The target is a WapI family immunity protein from Hymenobacter.

Target sequence: MHSFTLAGSTGSLTVETVEVYGFPHQTSPFGGYDTRSRLRLRSHGFAVDAVVWLSTGEVHAFYQQLRTAHAQLSGLARFASSEENLCFTLAYEANGHVRLTGEYWEFKEESNRLQFEIASDQSYLHRTLAELAQWVEHYGDDAGQRNRA

Starting minibinder sequence: MSEAEEFEREVKKIYRRFRRALEKSLREGLEVKEELLELMARAKSEEEFEIARAFYKSILIIYEYYKEKRR

Backbone model:
């Protein structure tokens, strides 16, 4: 079981694996391995606790972007799930502030959706990077290849 | 949009429906799995066939996992 949390002063977003398919022998066409994961999101008075389908390749792509943006204290890191019903961006701003914005639909054919914004900063994301590093070390990249550095 | 791109879009639509259907029941998941087999049989090129085959392999892994858990 692996998880990562994007925490901030006004809320948090956590993704935690529940089931991982095909690991370590059969990769997903979405990159890495398909997962049935749990999304827990809080943004002020709004909350989500739901199943979300995503791939470990999508998490790897997000991690690479976040690692780069964090090292530079500038730029963006974007996530989009294979279900196309969860997307979010971390944007590094002046003075180490970070803005997490995104959208979530449980069912895309319904009108129910949450657009969310969570205020954060670089100090919150150090732990996130450590969690993502452990996730990526275990599941690898798009091809399931693990880092040997 | 090319024919292969349109085909891939349809395959992805079925794949997403499969996962939702499977959350409801094994029977509904099976019906959508078979729908992908039908689409794969209608592939007009090697590219289209390989696209459908890749997604079908992933569907099989997930379906068999659910079948075993829900015996």
């Amino acid at each position: 079981m692996h998880s990562f949390t994007l925490a901030g002063s006004t809320g948090s977003l956590t993704v935690e694996t529940v089931e991982v398919y095909g690991f370590p022998h059969q990769t997903s066409p979405f990159g890495g391995y398909d997962t049935r994961s749990r999304l827990r999101l809080r943004s002020h008075g709004f909350a989500v606790d739901a199943v979300v389908w995503l791939s470990t390749g999508e998490v790897h792509a997000f991690y690479q972007q976040l690692r780069t943006a964090h090292a530079q204290l500038s730029g963006l890191a974007r996530f989009a799930s294979s279900e196309e019903n969860l997307c979010f961006t971390l944007a590094y701003e002046a003075n180490g502030h970070v803005r997490l914005t995104g959208e979530y639909w449980e069912f895309k054919e319904e009108s129910n959706r949450l657009q969310f914004e969570i205020a954060s900063d670089q100090s919150y994301l150090h732990r996130t990077l450590a969690e993502l590093a452990q996730w990526v070390e275990h599941y690898g990249d798009d091809a399931g290849q693990r880092n040997r550095a | 949009m090319s024919e292969a791109e349109e085909f891939e879009r349809e395959v992805k639509k079925i794949y997403r429906r499969f996962r939702r259907a499977l959350e409801k029941s094994l029977r509904e998941g099976l019906e959508v799995k078979e729908e992908l087999l039908e689409l794969m049989a209608r592939a007009k090129s090697e590219e289209e066939f390989e696209i459908a085959r890749a997604f079908y392999k992933s569907i099989l892994i997930i379906y068999e996992y659910y079948k075993e858990k829900r015996r």

Every structure here is a prediction, and every statement about binding is inferred from those structures rather than measured.

The first candidate, R16F+Y65R, is predicted to bind far more strongly than the starting design. In binder helix 1, R16 lies against target E83 and forms a salt bridge with E84; F16 gives up that bridge and packs on the target's F30, S82 and E83. In helix 3, R65 keeps the tyrosine's contacts with target E19 and Y21 and adds a salt bridge to E19. Aromatic packing and charge pairing could both contribute. This candidate becomes the incumbent.

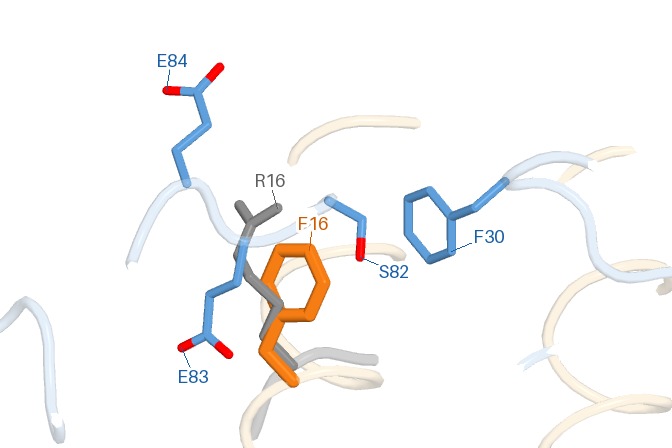
R16F beside target F30, S82, E83 and E84, with the old side chain in gray, the new one in orange and target residues in blue. In every panel, a dashed line is a polar contact in that particular model; the text follows the consensus of the predictions, so the two can differ.

K57A is predicted to be neutral. Lysine and alanine at this helix 3 position both only graze target Q26, so the long charged side chain appears to contribute little. The incumbent stays.

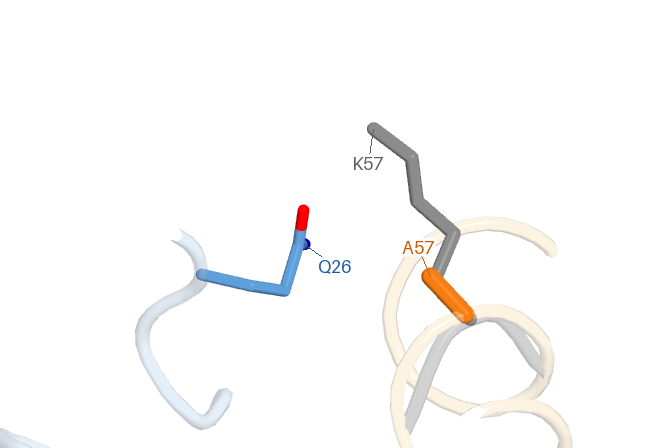
K57A near target Q26.

F16V+R65Y scores far below the incumbent. The small valine reaches target E83 but no longer F30 or S82, while the restored tyrosine packs on target E19 and Y21 without a salt bridge. Both new features of the first candidate disappear together, so their shares remain unresolved. F16 and R65 are kept.

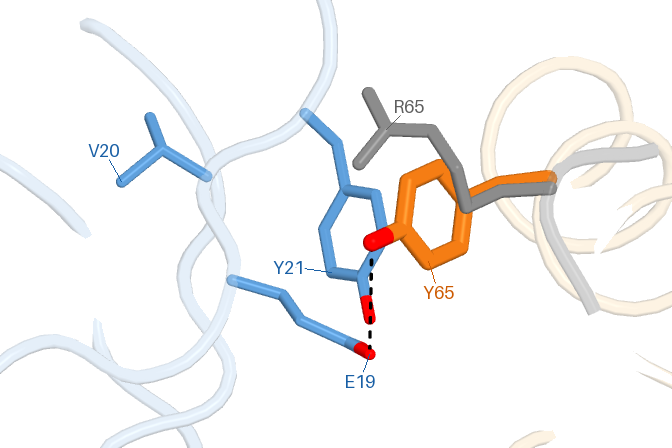
R65Y with target E19, V20 and Y21.

K69L is predicted to stabilize the complex. Near the end of helix 3, the lysine's salt bridge to target E19 gives way to leucine packing on the same residue. Binder R70 now pairs with E19, although it also approaches the like-charged target R36, and binder R65 lets go of E19. A salt bridge may be expendable when a neighbor can take it over. L69 enters the incumbent.

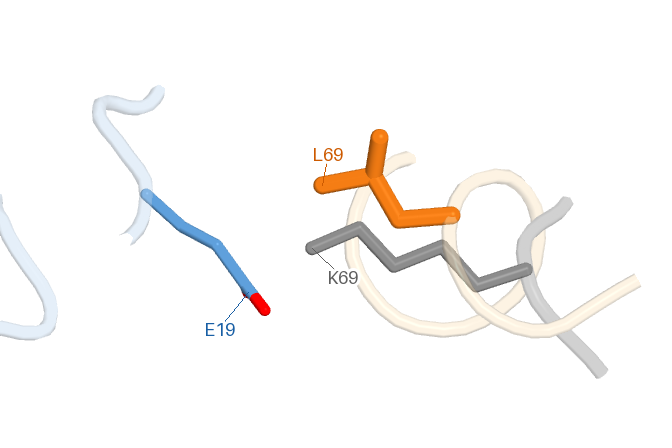
K69L at target E19, with the old binder laid onto the new pose.

K57E+S58E+L60N, all in helix 3, is expected to be a stronger binder. Position 57 goes from packing on target Q26 to skimming it, and position 60 has no stable target contact before or after. S58 touches target P29 and hydrogen-bonds to D34; E58 extends the packing to S28 but puts a negative charge near D34. Broader contact with the loop may offset that repulsion, though the contacts give no clear explanation. All three substitutions are carried forward.

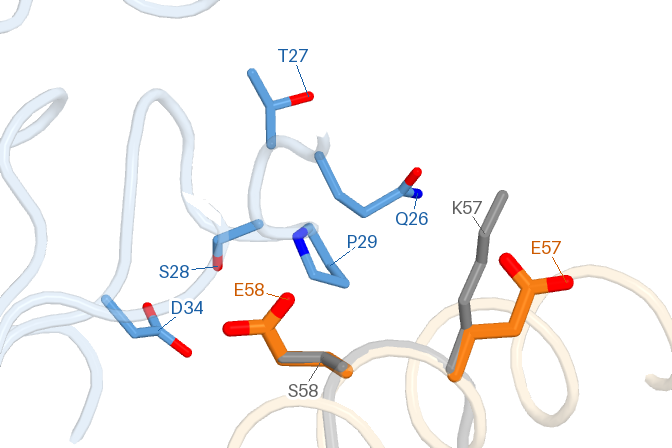
S58E and K57E beside target Q26, T27, S28, P29 and D34.

E58R is predicted to weaken binding. Arginine replaces the like-charge pairing with a salt bridge to target D34 and hydrogen-bonds to the backbone of target Y21, Q26 and T27. However, it loses the glutamate's packing on S28, and binder I61 comes off target Y21. Lost packing, or the cost of taking a charged group out of water, may outweigh these attractive-looking bonds. E58 remains.

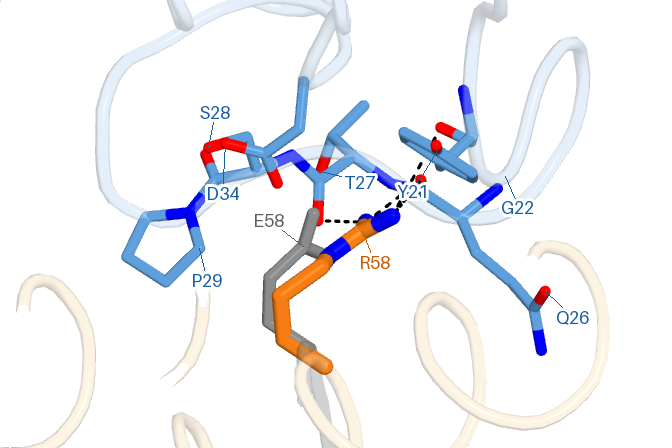
E58R among target Y21, G22, Q26, T27, S28, P29 and D34.

R19K+A54P+L69E is predicted to be strongly deleterious. In helix 1, K19 packs on target W53 as the arginine does and adds a salt bridge to D34. P54, like the alanine, hardly reaches target P29, but proline can distort a helix. E69 replaces packing on target E19 with like-charge proximity, and binder R70 loses its bridge to E19 as R65 regains one. Helix strain and repulsion are both plausible causes, and the incumbent is retained.

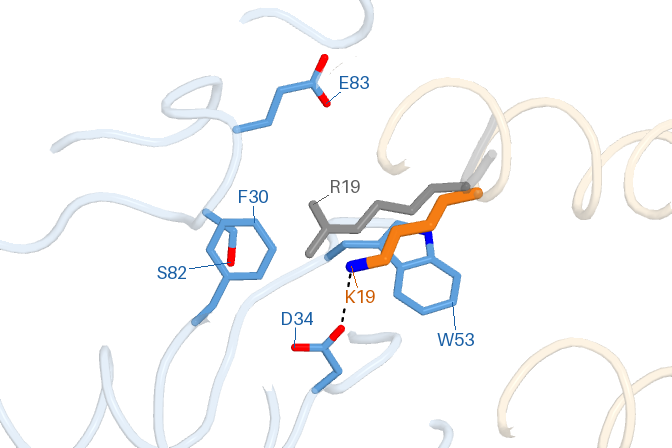
R19K with target F30, D34, W53, S82 and E83.

E57S+R70E scores below the incumbent. S57 gains a hydrogen bond to target Q26, but E70 has no lasting target contact, and the arginine's bridge to target E19 is gone. Binder L69 also leaves E19, and binder E23 loses packing on target R36 and its hydrogen bond to W53. Since position 57 tolerates alanine, the charge reversal is the likelier cause. Neither substitution is adopted.

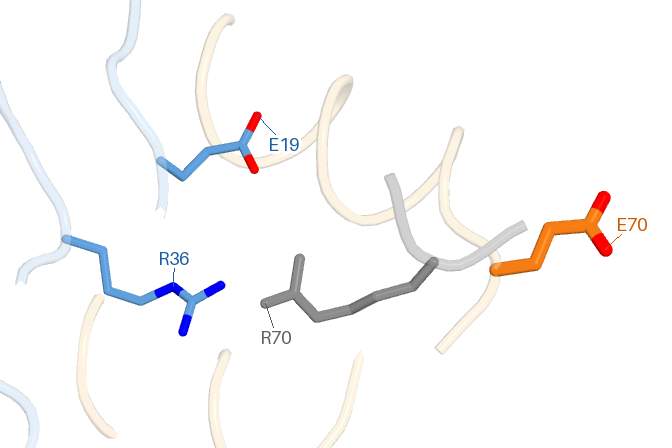
R70E near target E19 and R36.

For Y15M+E58W, the prediction is essentially unchanged binding. In helix 1, methionine keeps the tyrosine's packing on target F30 but loses its hydrogen bond to D34, which now pairs with binder R19. W58 spreads over target Y21, G22 and the Q26 to P29 loop, and both packs on and hydrogen-bonds to D34, while binder I61 loses Y21. The tryptophan may partly replace a neighbor's packing rather than add to it. The incumbent stands.

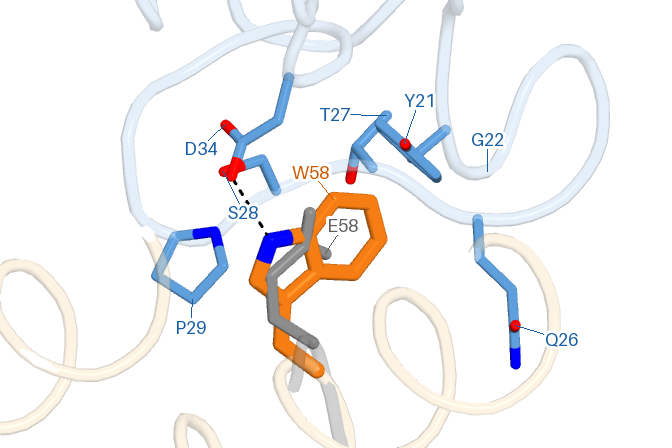
E58W against target Y21, G22, Q26, T27, S28, P29 and D34.

R19F+I62M is expected to be a much weaker binder. In the incumbent, R19 rests on target W53, and I62 in helix 3 packs on target Y21 and W53. The candidate cannot be placed reliably on the target, so its contacts are unknown. Losing a positive charge near acidic target residues and reshaping the packing around W53 could each be responsible. Both substitutions are discarded.

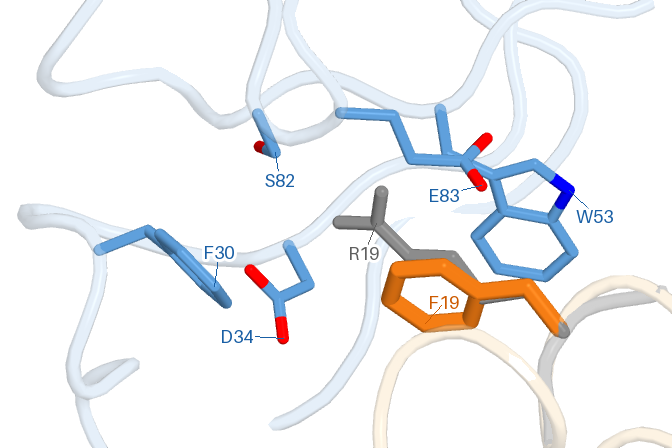
R19F with target F30, D34, W53, S82 and E83.

Y15I+E58Q+Y66F also scores far below the incumbent. The original side chains touch target F30 and D34 (Y15), S28 and P29 (E58), and R36 (Y66, in helix 3). The substitutions remove both tyrosine hydroxyls and a charge, and introduce a β-branched residue into helix 1. With no trustworthy binding geometry, the loss cannot be traced to any one of them. The incumbent is unchanged.

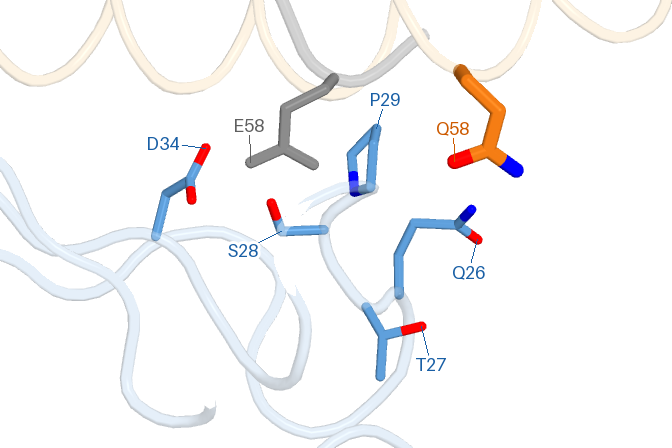
E58Q near target Q26, T27, S28, P29 and D34, with the variant laid onto the earlier design's pose.

F16L+R19E is predicted to destabilize the complex severely. It removes the ring that packs on target F30, S82 and E83, and reverses the charge of the residue lying on target W53. The modelled placement is again uncertain, but a glutamate near the target's D34 and E83 would be expected to repel them. F16 and R19 stay.

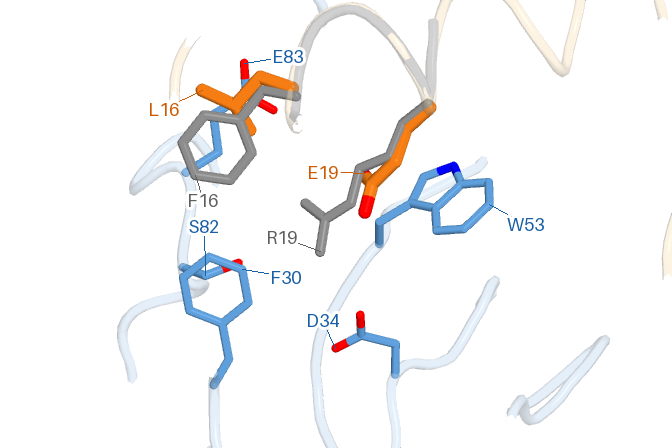
F16L and R19E near target F30, D34, W53, S82 and E83, with the variant laid onto the earlier design's pose.

F7Y+K33M scores about level with the incumbent. Neither position 7 in helix 1 nor position 33 in helix 2 touches the target consistently, before or after, which fits the lack of effect. The pair is not carried forward.

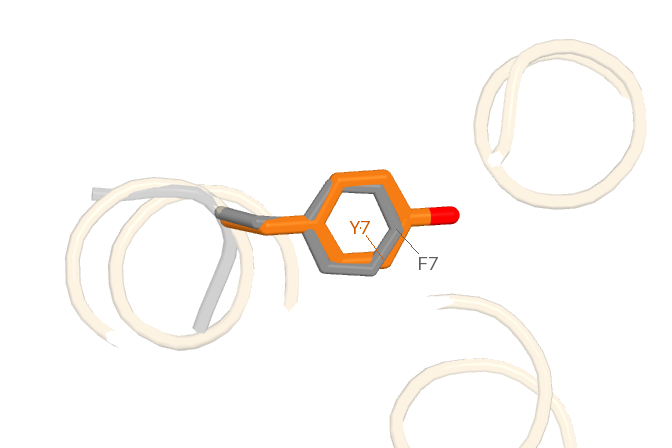
F7Y, with no target residue close enough to be drawn.

Y15M+L30A is predicted to strengthen binding. M15 again keeps contact with target F30 while giving up the tyrosine's hydrogen bond to D34. Binder R19 forms a salt bridge to D34, and binder I62 packs on it. Position 30, in helix 2, stays off the interface with either side chain, so any effect there is presumably indirect. Freeing D34 for R19 may help, but the same exchange accompanies E58W without a net gain, and Y15M is never tested alone. This candidate becomes the incumbent.

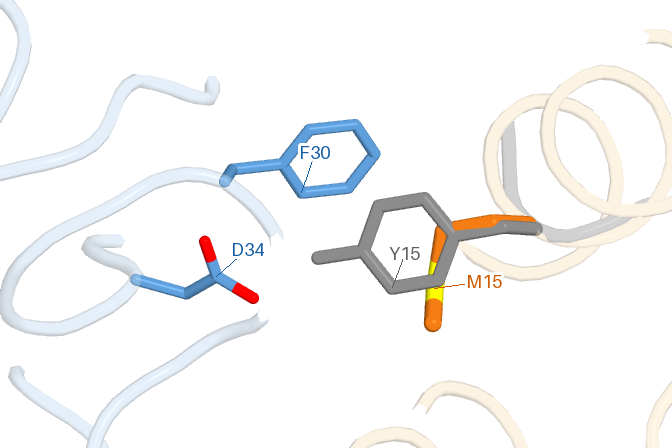
Y15M beside target F30 and D34.

R19K+E58L is expected to be a weaker binder. Lysine keeps the arginine's contacts with target D34 and W53 but loses its bridge to E83, perhaps because a compact amine spans less than a broad guanidinium group. L58 removes the like charge near target D34 and extends its packing to F30. Elsewhere, binder E23, I62 and L69 lose packing on target R36, D34 and E19, respectively. R19 and E58 are retained.

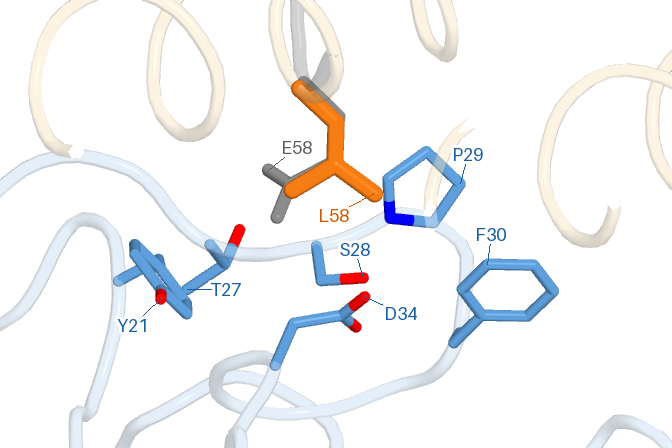
E58L with target Y21, T27, S28, P29, F30 and D34.

I61T+L69K is predicted to be deleterious. In helix 3, threonine trades the isoleucine's packing on target Y21 and Q26 for a hydrogen bond to Q26, and lysine trades packing on target E19 for a salt bridge. Binder E23 also loses its hydrogen bond to target W53. L69K undoes an earlier predicted gain, and polar bonds seem a poor substitute for packing here. The incumbent holds.

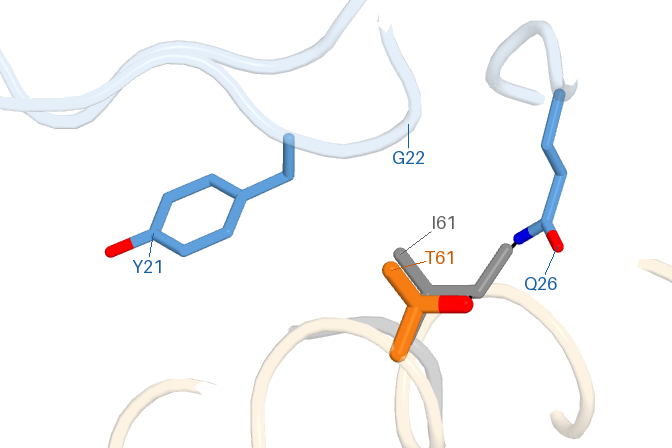
I61T with target Y21, G22 and Q26.

The best design overall is therefore the Y15M+L30A candidate, which carries Y15M+R16F+L30A+K57E+S58E+L60N+Y65R+K69L relative to the start. It scores far above the starting design, and its interface is modelled with confidence.

Final sequence: MSEAEEFEREVKKIMFRFRRALEKSLREGAEVKEELLELMARAKSEEEFEIARAFYEEINIIYERYKELRR

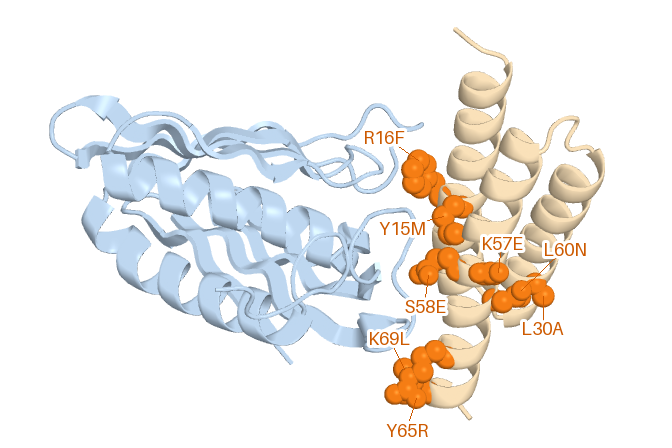
The final complex, with the target in pale blue, the binder in pale orange and side chains that differ from the start as orange spheres.

The predictions favor a binder that combines nonpolar packing with well-placed arginines, using helices 1 and 3. Target F30 is surrounded by binder K12, M15, F16 and F55, with an aromatic ring preferred at 16. Binder R19 lies on target W53 and bridges D34 and E83; every candidate replacing it scores lower, though always with other substitutions present. Binder R20 pairs with target E83 and packs on F107, while binder E23 engages target R36 and W53.

Along helix 3, the predictions favor isoleucines at 61 and 62 against target Y21, with R65 alongside, and leucine at 69 and arginine at 70 against target E19. Glutamate at 58 suits the target's S28 and P29 despite nearby D34, whereas position 57 appears more forgiving. Arginine at 58 is disfavored on its own. On the less direct evidence of combined substitutions, avoid acidic residues at 19, 69 and 70, smaller side chains at 16, proline at 54, and exchanging established packing merely to gain a hydrogen bond or salt bridge.